Substitutions in a nanobody against a NIPSNAP domain protein

The starting design was a nanobody modelled against a strand and neighboring helices of its target, a NIPSNAP domain-containing protein from Actinomycetes (possibly just one domain of it). All structures and effects on binding described here came from computation, with no experiment behind them.

Target sequence: MRTYELRAYTLSSREAFDSYRTVHYPRHPTGFAHHGVGLHGLWTAQDGSLVLYALVSYAEGEDPEKVAERFMRSAEFQADMAGFDPSTIVDVTTTRFKPSAGSPLL

Starting nanobody: QVQLQESGGGLVQPGGSLRLSCAASGRTSNLKSSSWFRQAPGKEREFVAVAFVASGFTFYADSVQGRFTVSRDDAKNTVYLQMNSLKPEDTAVYYCAINIMESKGDPQRYWGQGTQVTVSS

Folding the sequences together gives this model.
């Protein structure tokens, strides 16, 4: 079974939020796949807050922190983030899950 | 209301190491991230690294990836920047910054005064 992780990124402005959400984050799936990371959804908050939610998964037996560090050090990640000001990300929170019986995501 | 005290700058030869510190004091109860920026003469201030309090997640500028490590001591509200394999192009004034969310409003950013790092052969 894979480990799943909901990531919440808070952006400092509408402009940064729209850029991260529509340009930079959607570039990640190619590099994610090379590192055994799956992207299962991207969502915005219904209350209008500047938070991007991303549900990712990690291959069975992988340490999510080590996988994330490896990806973020990669040329793929640097290319994905080209043109984006990372100082506009003001908070990142994470919650990890294991699939429960009957989950469509295993 | 919030004060930042930077230290650890200096002169070092290429390939050397330095460790910068930045202690935050005052009203810091909703501190969300601590970061480092730098400004070389004649250039705009640029992002270097950030550490997020809640997740422990860190992120680095491409130019310093693999050479610099940002970390926090949450009990002291202190952020560190370990700088290894220093190059002349790392010469700059280094600034720490923190983002605080005092309520459900926009984040408030606070800046340190800067500390000089000089890498010369």
């Amino acid at each position: 079974m894979r480990t799943y992780e909901l990531r919440a990124y808070t952006l400092s402005s509408r402009e940064a939020f729209d850029s991260y959400r529509t340009v930079h984050y959607p570039r990640h799936p190619t590099g994610f796949a090379h590192h055994g990371v799956g992207l299962h959804g991207l969502w915005t908050a219904q209350d209008g807050s500047l938070v991007l939610y991303a549900l990712v998964s990690y291959a069975e037996g992988e340490d999510p922190e080590k996988v994330a560090e490896r990806f973020m050090r990669s040329a793929e990640f640097q290319a994905d983030m080209a043109g984006f000001d990372p100082s506009t990300i003001v908070d990142v929170t994470t919650t990890r899950f294991k699939p429960s019986a009957g989950s469509p995501l295993l | 209301q919030v004060q930042l005290q930077e230290s650890g700058g200096g002169l070092v030869q290429p390939g050397g190491s330095l460790r910068l510190s930045c202690a935050a004091s005052g009203r810091t109860s909703n501190l969300k991230s601590s970061s480092w920026f730098r400004q070389a003469p004649g250039k705009e201030r640029e992002f270097v690294a950030v550490a997020f309090v809640a997740s422990g997640f860190t992120f680095y500028a491409d130019s310093v990836q693999g050479r610099f490590t940002v970390s926090r001591d949450d009990a002291k509200n202190t952020v560190y920047l370990q700088m290894n394999s220093l190059k002349p192009e790392d010469t700059a004034v280094y600034y720490c910054a923190i983002n605080i969310m005092e309520s459900k409003g926009d984040p408030q950013r606070y800046w340190g005064q800067g500390t000089q790092v000089t890498v010369s052969s």

Residues are numbered sequentially along each chain, not by an antibody scheme. The nanobody's three binding loops, CDR1, CDR2 and CDR3, converged on the target's Ile89 to Val92. Its Phe57 and Phe59 reached the target's helical Met72 and Phe77, while its framework residues Phe37 and Phe47 rested on the target's Ser87.

Round 1 made Gly56Asp/Gly105Asn, in CDR2 and CDR3, where neither glycine had a steady target contact. The pair came out ahead in the prediction and was kept. Asn105 hydrogen-bonded to the backbone of the target's Gly48 and Leu50 and lay against Ser49, while Asp56 sat near the like-charged target Glu65. An amide suits exposed loop backbone and may explain the gain, but neither substitution was tested alone.

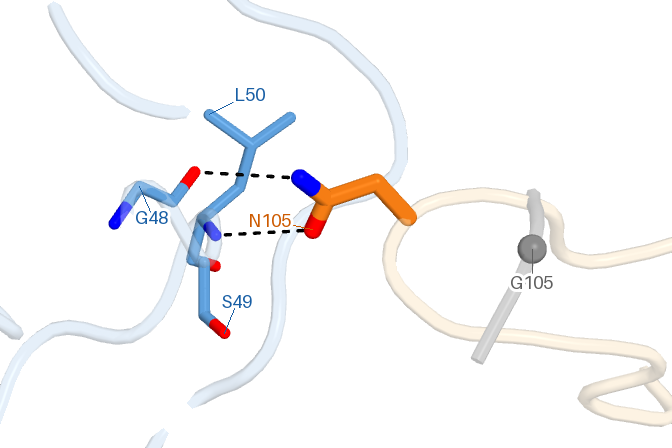
Gly105Asn beside target Gly48, Ser49 and Leu50, with the old binder laid onto the new pose (old residue gray, new orange, target blue). Only one of the repeated predictions is pictured each time, with dashes for its possible hydrogen bonds; the text counts only contacts that most of the models share.

Round 2 added Leu31Gln/Ser103Gly, at CDR1 and CDR3 positions with no lasting hold on the target. Predicted affinity was higher, making this the best design so far. Neither new residue made steady contact either, so the contacts did not explain the gain.

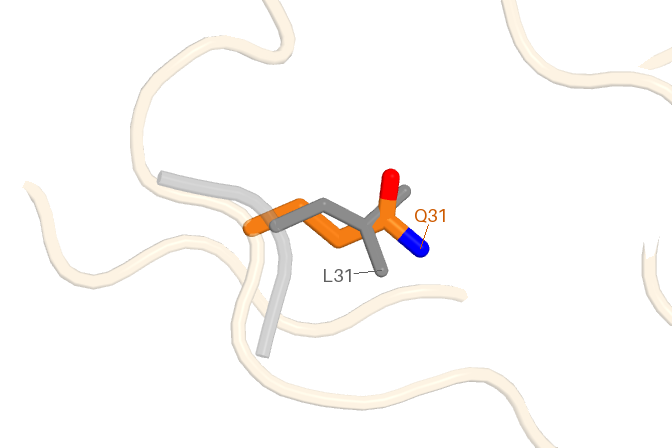
Leu31Gln, with no target residue near enough to draw.

In round 3, Met101Lys replaced a CDR3 residue that grazed the target's Thr10 and Val90. The modelled interaction got weaker, and methionine stayed. Lysine leaned on Thr10, but the binder's Lys104 and Asn105 lost hydrogen bonds to the backbone of target Asp47 and Gly48. The new charge may have unsettled CDR3.

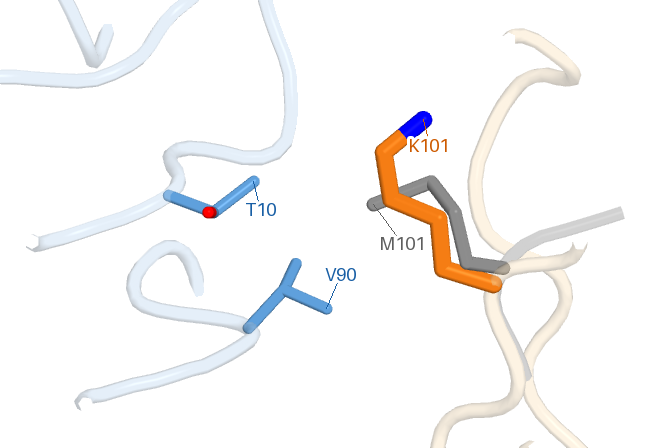
Met101Lys with target Thr10 and Val90.

Round 4 tried Ser33Arg in CDR1, where serine hydrogen-bonded to the backbone of target Val90. The predicted effect was strongly negative, and the change was dropped. Arginine bonded to the backbone of target Pro86 and Ile89 instead, and the nanobody shifted, its framework phenylalanines leaving Ser87. The site probably had room only for a small side chain.

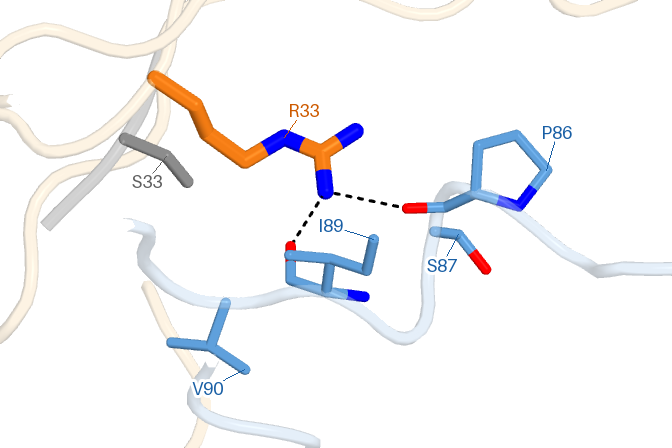
Ser33Arg with target Pro86, Ser87, Ile89 and Val90.

Round 5 made Phe52Leu in CDR2, whose ring covered the target's Ile89 through Val92. This variant fell far behind in the prediction and was discarded. Leucine no longer reached Ile89, and the binder's Ser33 and Ser55 lost their hydrogen bonds to the strand. The broad ring seemed to seat its neighbors as well as bury nonpolar surface.

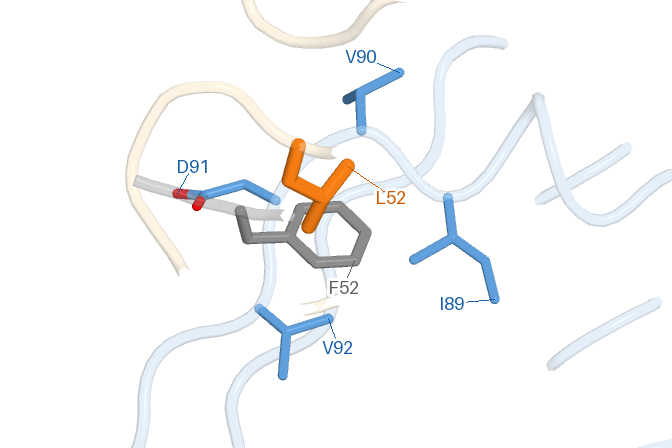
Phe52Leu with target Ile89 to Val92.

Round 6 combined Lys32Asn/Ala54Val, at CDR1 and CDR2 positions that rested on target Asp91 and Thr93, respectively. Predicted affinity was much lower, and neither was kept. The complex could not be modelled with confidence, leaving no contacts to interpret.

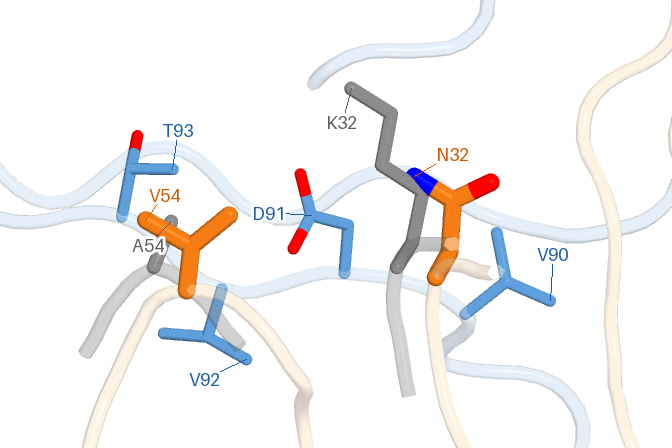
Lys32Asn/Ala54Val with target Val90 to Thr93.

Lys32Tyr/Phe52Val, in round 7, altered both the lysine on target Asp91 and the ring over the strand. The modelled interaction weakened greatly, so the pair was set aside. The nanobody moved, Tyr32 paired backbone to backbone with target Val90, and Val52 touched only Ile89 and Asp91. Shrinking position 52 again cost the Ser33 and Ser55 bonds to the strand, though tyrosine may have contributed.

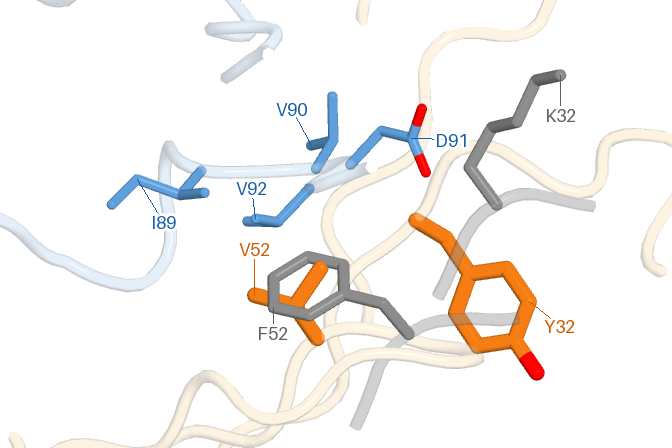
Lys32Tyr/Phe52Val with target Ile89 to Val92.

Round 8 tested Ser55Leu/Asn105Tyr. The CDR2 serine had hydrogen-bonded to the backbone of target Val92, and the asparagine to that of Gly48 and Leu50. The pair came out well behind in the prediction and was dropped. Leu55 lay on target Val92 and Thr94, while Tyr105 bonded to the backbone of Asp47. The added bulk apparently could not replace the original hydrogen bonds.

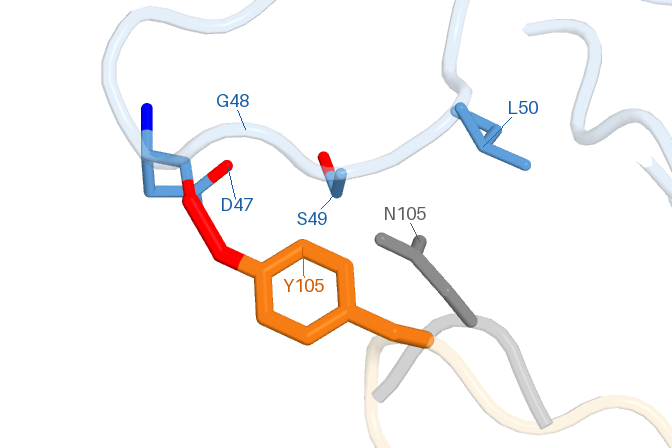
Asn105Tyr with target Asp47 to Leu50.

In round 9, Phe57Lys replaced a CDR2 ring lying on target Met72 and Val92. The predicted effect was negative, and phenylalanine remained. Lysine formed a salt bridge with target Glu65 but also approached the positive Arg7 and Arg96. Repulsion and lost nonpolar contact probably outweighed the bridge.

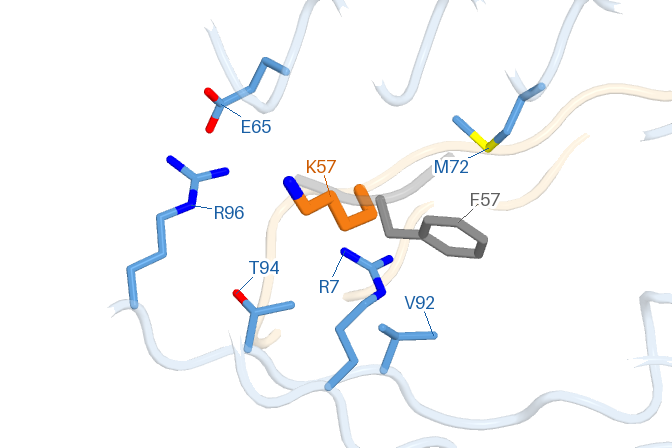
Phe57Lys with target Arg7, Glu65, Met72, Val92 and Arg96.

Round 10, Ser33Leu/Ser55Ala, removed the hydroxyls of the serines bonded to the backbone of target Val90 and Val92. Predicted affinity fell sharply, and both serines stayed. The replacements touched the same valines without hydrogen bonding, suggesting that this strand edge needed polar partners.

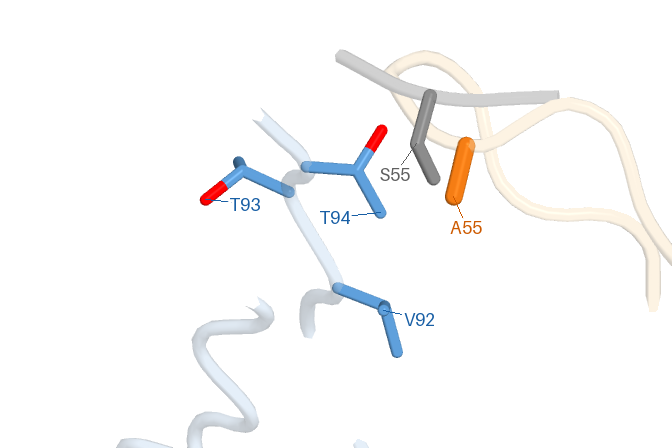
Ser55Ala with target Val92, Thr93 and Thr94.

Round 11 paired Ser55Gly/Pro107Ser, changing the serine bonded to target Val92 and a CDR3 proline against target Ser12 and Val90. The modelled interaction was weaker, and the pair was not retained. Gly55 only brushed Val92, and Ser107 kept Val90 but lost Ser12. Either lost contact, or looser loops, could have been responsible.

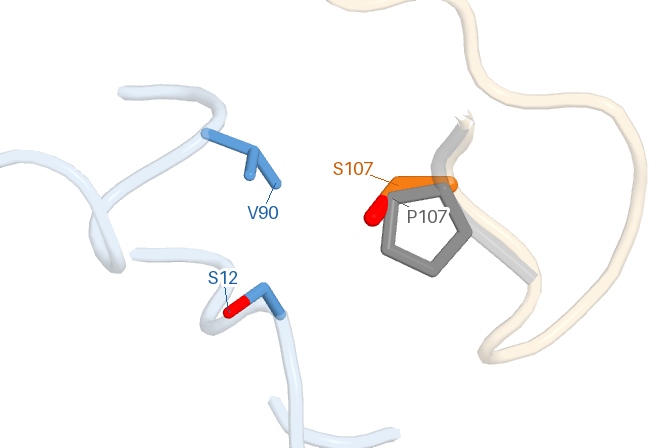
Pro107Ser with target Ser12 and Val90.

Round 12 made Ser33Arg/Phe59Ile, at the serine bonded to target Val90 and a CDR2 ring touching target Met72, Phe77, Met81 and Pro86. The predicted effect was heavily negative, and both were discarded. Arg33 bonded to the backbone of target Ser87 and Ile89, and Ile59 lost the methionines. Since arginine alone had done badly, the cost of isoleucine remained unclear.

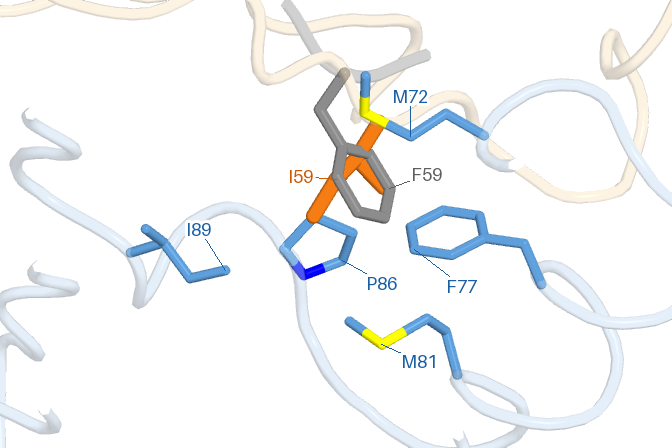
Phe59Ile with target Met72, Phe77, Met81, Pro86 and Ile89.

In round 13, Lys104Leu replaced a CDR3 residue that hydrogen-bonded to the backbone of target Asp47 and touched Gly48. Predicted affinity was essentially unchanged, so lysine stayed. Leucine settled against target Ser49, suggesting that the bond was minor or that the new contact offset its loss.

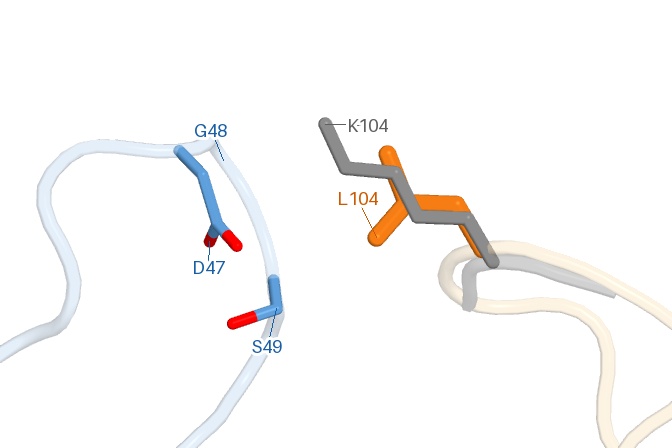
Lys104Leu with target Asp47, Gly48 and Ser49.

Round 14 tried Ser55Glu/Arg109Lys, at CDR2 and CDR3 residues bonded to the backbone of target Val92 and Ser87, respectively. The variant came out far behind in the prediction and was dropped. Glu55 hydrogen-bonded to target Thr94 instead, and Lys109 hardly reached Ser87. New bonds farther along the strand apparently did not compensate for those lost.

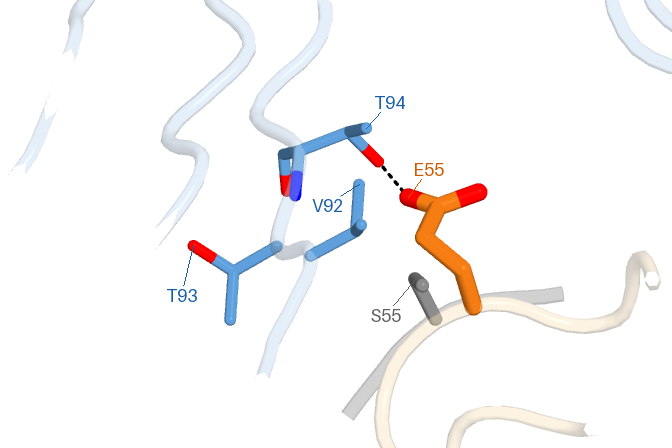
Ser55Glu with target Val92, Thr93 and Thr94.

Ala54Phe, in round 15, enlarged the CDR2 residue resting on target Thr93. The modelled interaction got weaker, and alanine was retained. The nanobody shifted, placing the new ring over target Ile89 to Val92 and breaking the bond from its own Ser33 to Val90. Bulk probably did not fit beside Thr93.

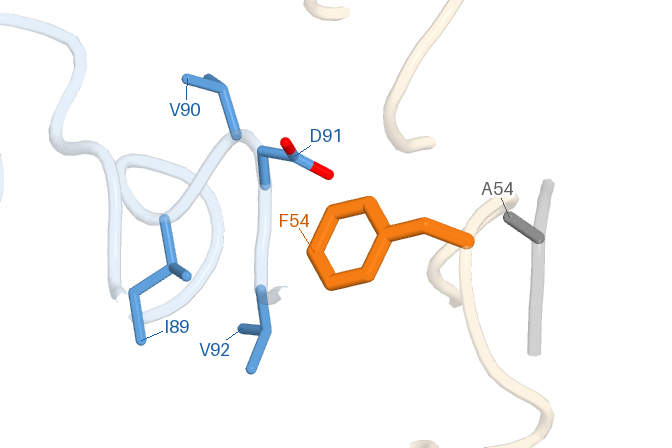
Ala54Phe with target Ile89 to Val92, the old binder laid onto the new pose.

Round 16 combined Thr58Ile/Arg109Gly, changing a CDR2 threonine that skimmed target Met72 and the arginine bonded to target Ser87. The predicted effect was about neutral, and the pair was not adopted. Ile58 still only skimmed Met72, Gly109 made no steady contact, and the binder's Ser33 lost its bond to Val90. Arg109 therefore looked dispensable, unless isoleucine masked its loss.

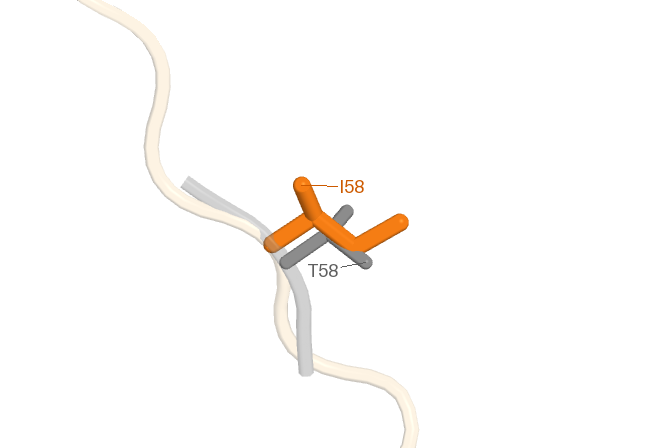
Thr58Ile, with no target residue within drawing range.

Round 17 made Thr58Ala at the same position on the fringe of target Met72. Predicted affinity rose, and this became the best design so far. Alanine itself made little contact, but the binder's Phe57 now reached target Arg7 and Thr94, and Ser55 rested on Val92. The smaller side chain may have let CDR2 settle closer, although similar contacts had appeared in round 16 without a gain.

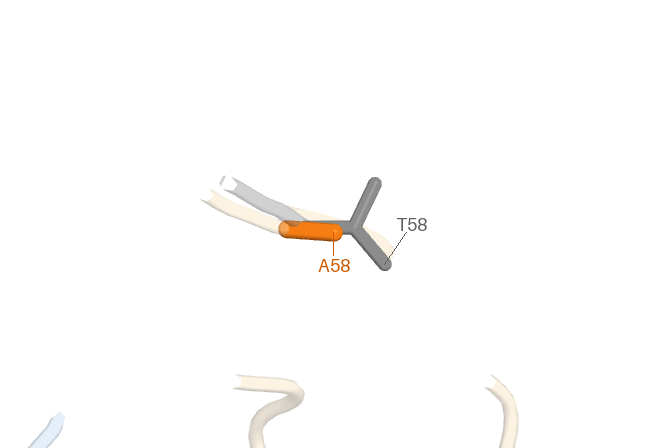
Thr58Ala, with no target residue close enough to show.

In round 18, Asp56Glu lengthened the CDR2 acid lying against target Glu65. The modelled interaction stayed about the same, and aspartate remained. Glutamate kept both the contact and the like-charge pairing, so length seemed to matter little.

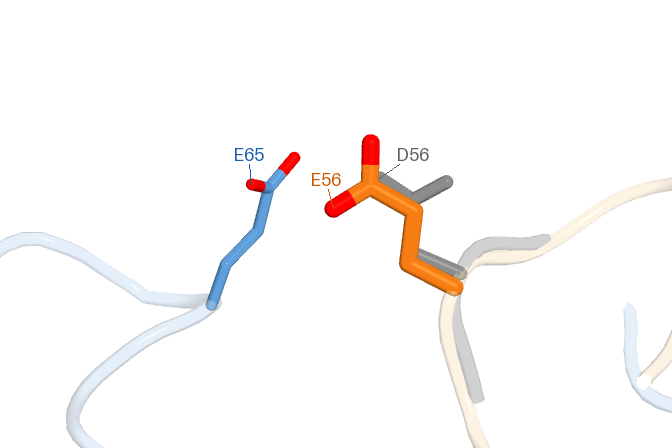
Asp56Glu with target Glu65.

Round 19 tested Ser33Trp/Pro107Ile, at the serine bonded to target Val90 and the proline against target Ser12 and Val90. Predicted affinity was far lower, and the pair was discarded. No reliable binding arrangement emerged. Crowding at position 33 would fit earlier rounds, but the proline change could also have mattered.

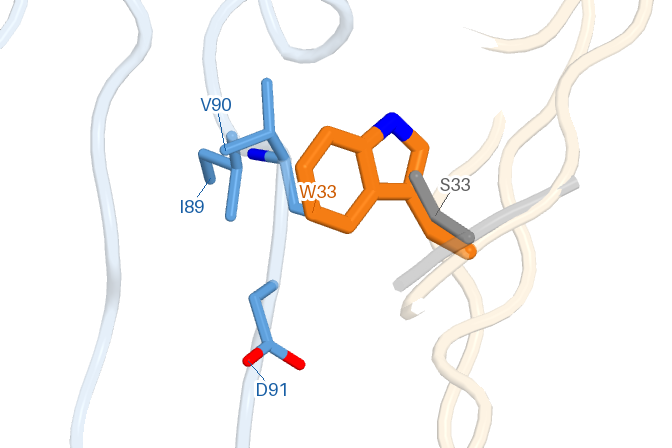
Ser33Trp with target Ile89, Val90 and Asp91, the variant laid onto the earlier design's pose.

The best design overall came from round 17 and carried Leu31Gln/Gly56Asp/Thr58Ala/Ser103Gly/Gly105Asn. Its interface was modelled with confidence, and its predicted affinity was far higher than that of the starting design.

Final nanobody: QVQLQESGGGLVQPGGSLRLSCAASGRTSNQKSSSWFRQAPGKEREFVAVAFVASDFAFYADSVQGRFTVSRDDAKNTVYLQMNSLKPEDTAVYYCAINIMEGKNDPQRYWGQGTQVTVSS

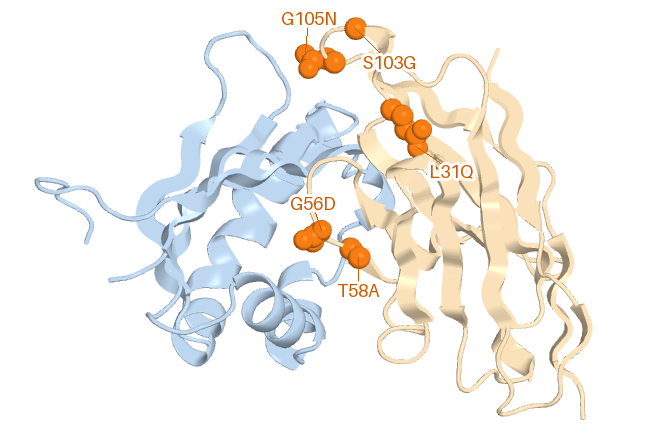
The final complex, target pale blue and binder pale orange, with side chains that differ from the start as orange spheres.

The predictions favored a binder anchored on the target's Ile89 to Val92, with a broad aromatic ring at binder position 52 and small hydrogen-bonding side chains at 33 and 55 facing the backbone of Val90 and Val92. Support for Ser55 came only from paired substitutions. They also favored phenylalanine at 57 against target Met72, alanine at 54 and 58, and methionine over lysine at 101. Less certainly, they favored an amide at 105 for the target's Gly48 to Leu50 loop and retaining Phe59 and Pro107. The changes to avoid were bulk at 33 or 54, a smaller side chain at 52, and positive charge near the target's Arg7 and Arg96. The predicted gains came from positions that had made little or no contact, with the central anchors left intact.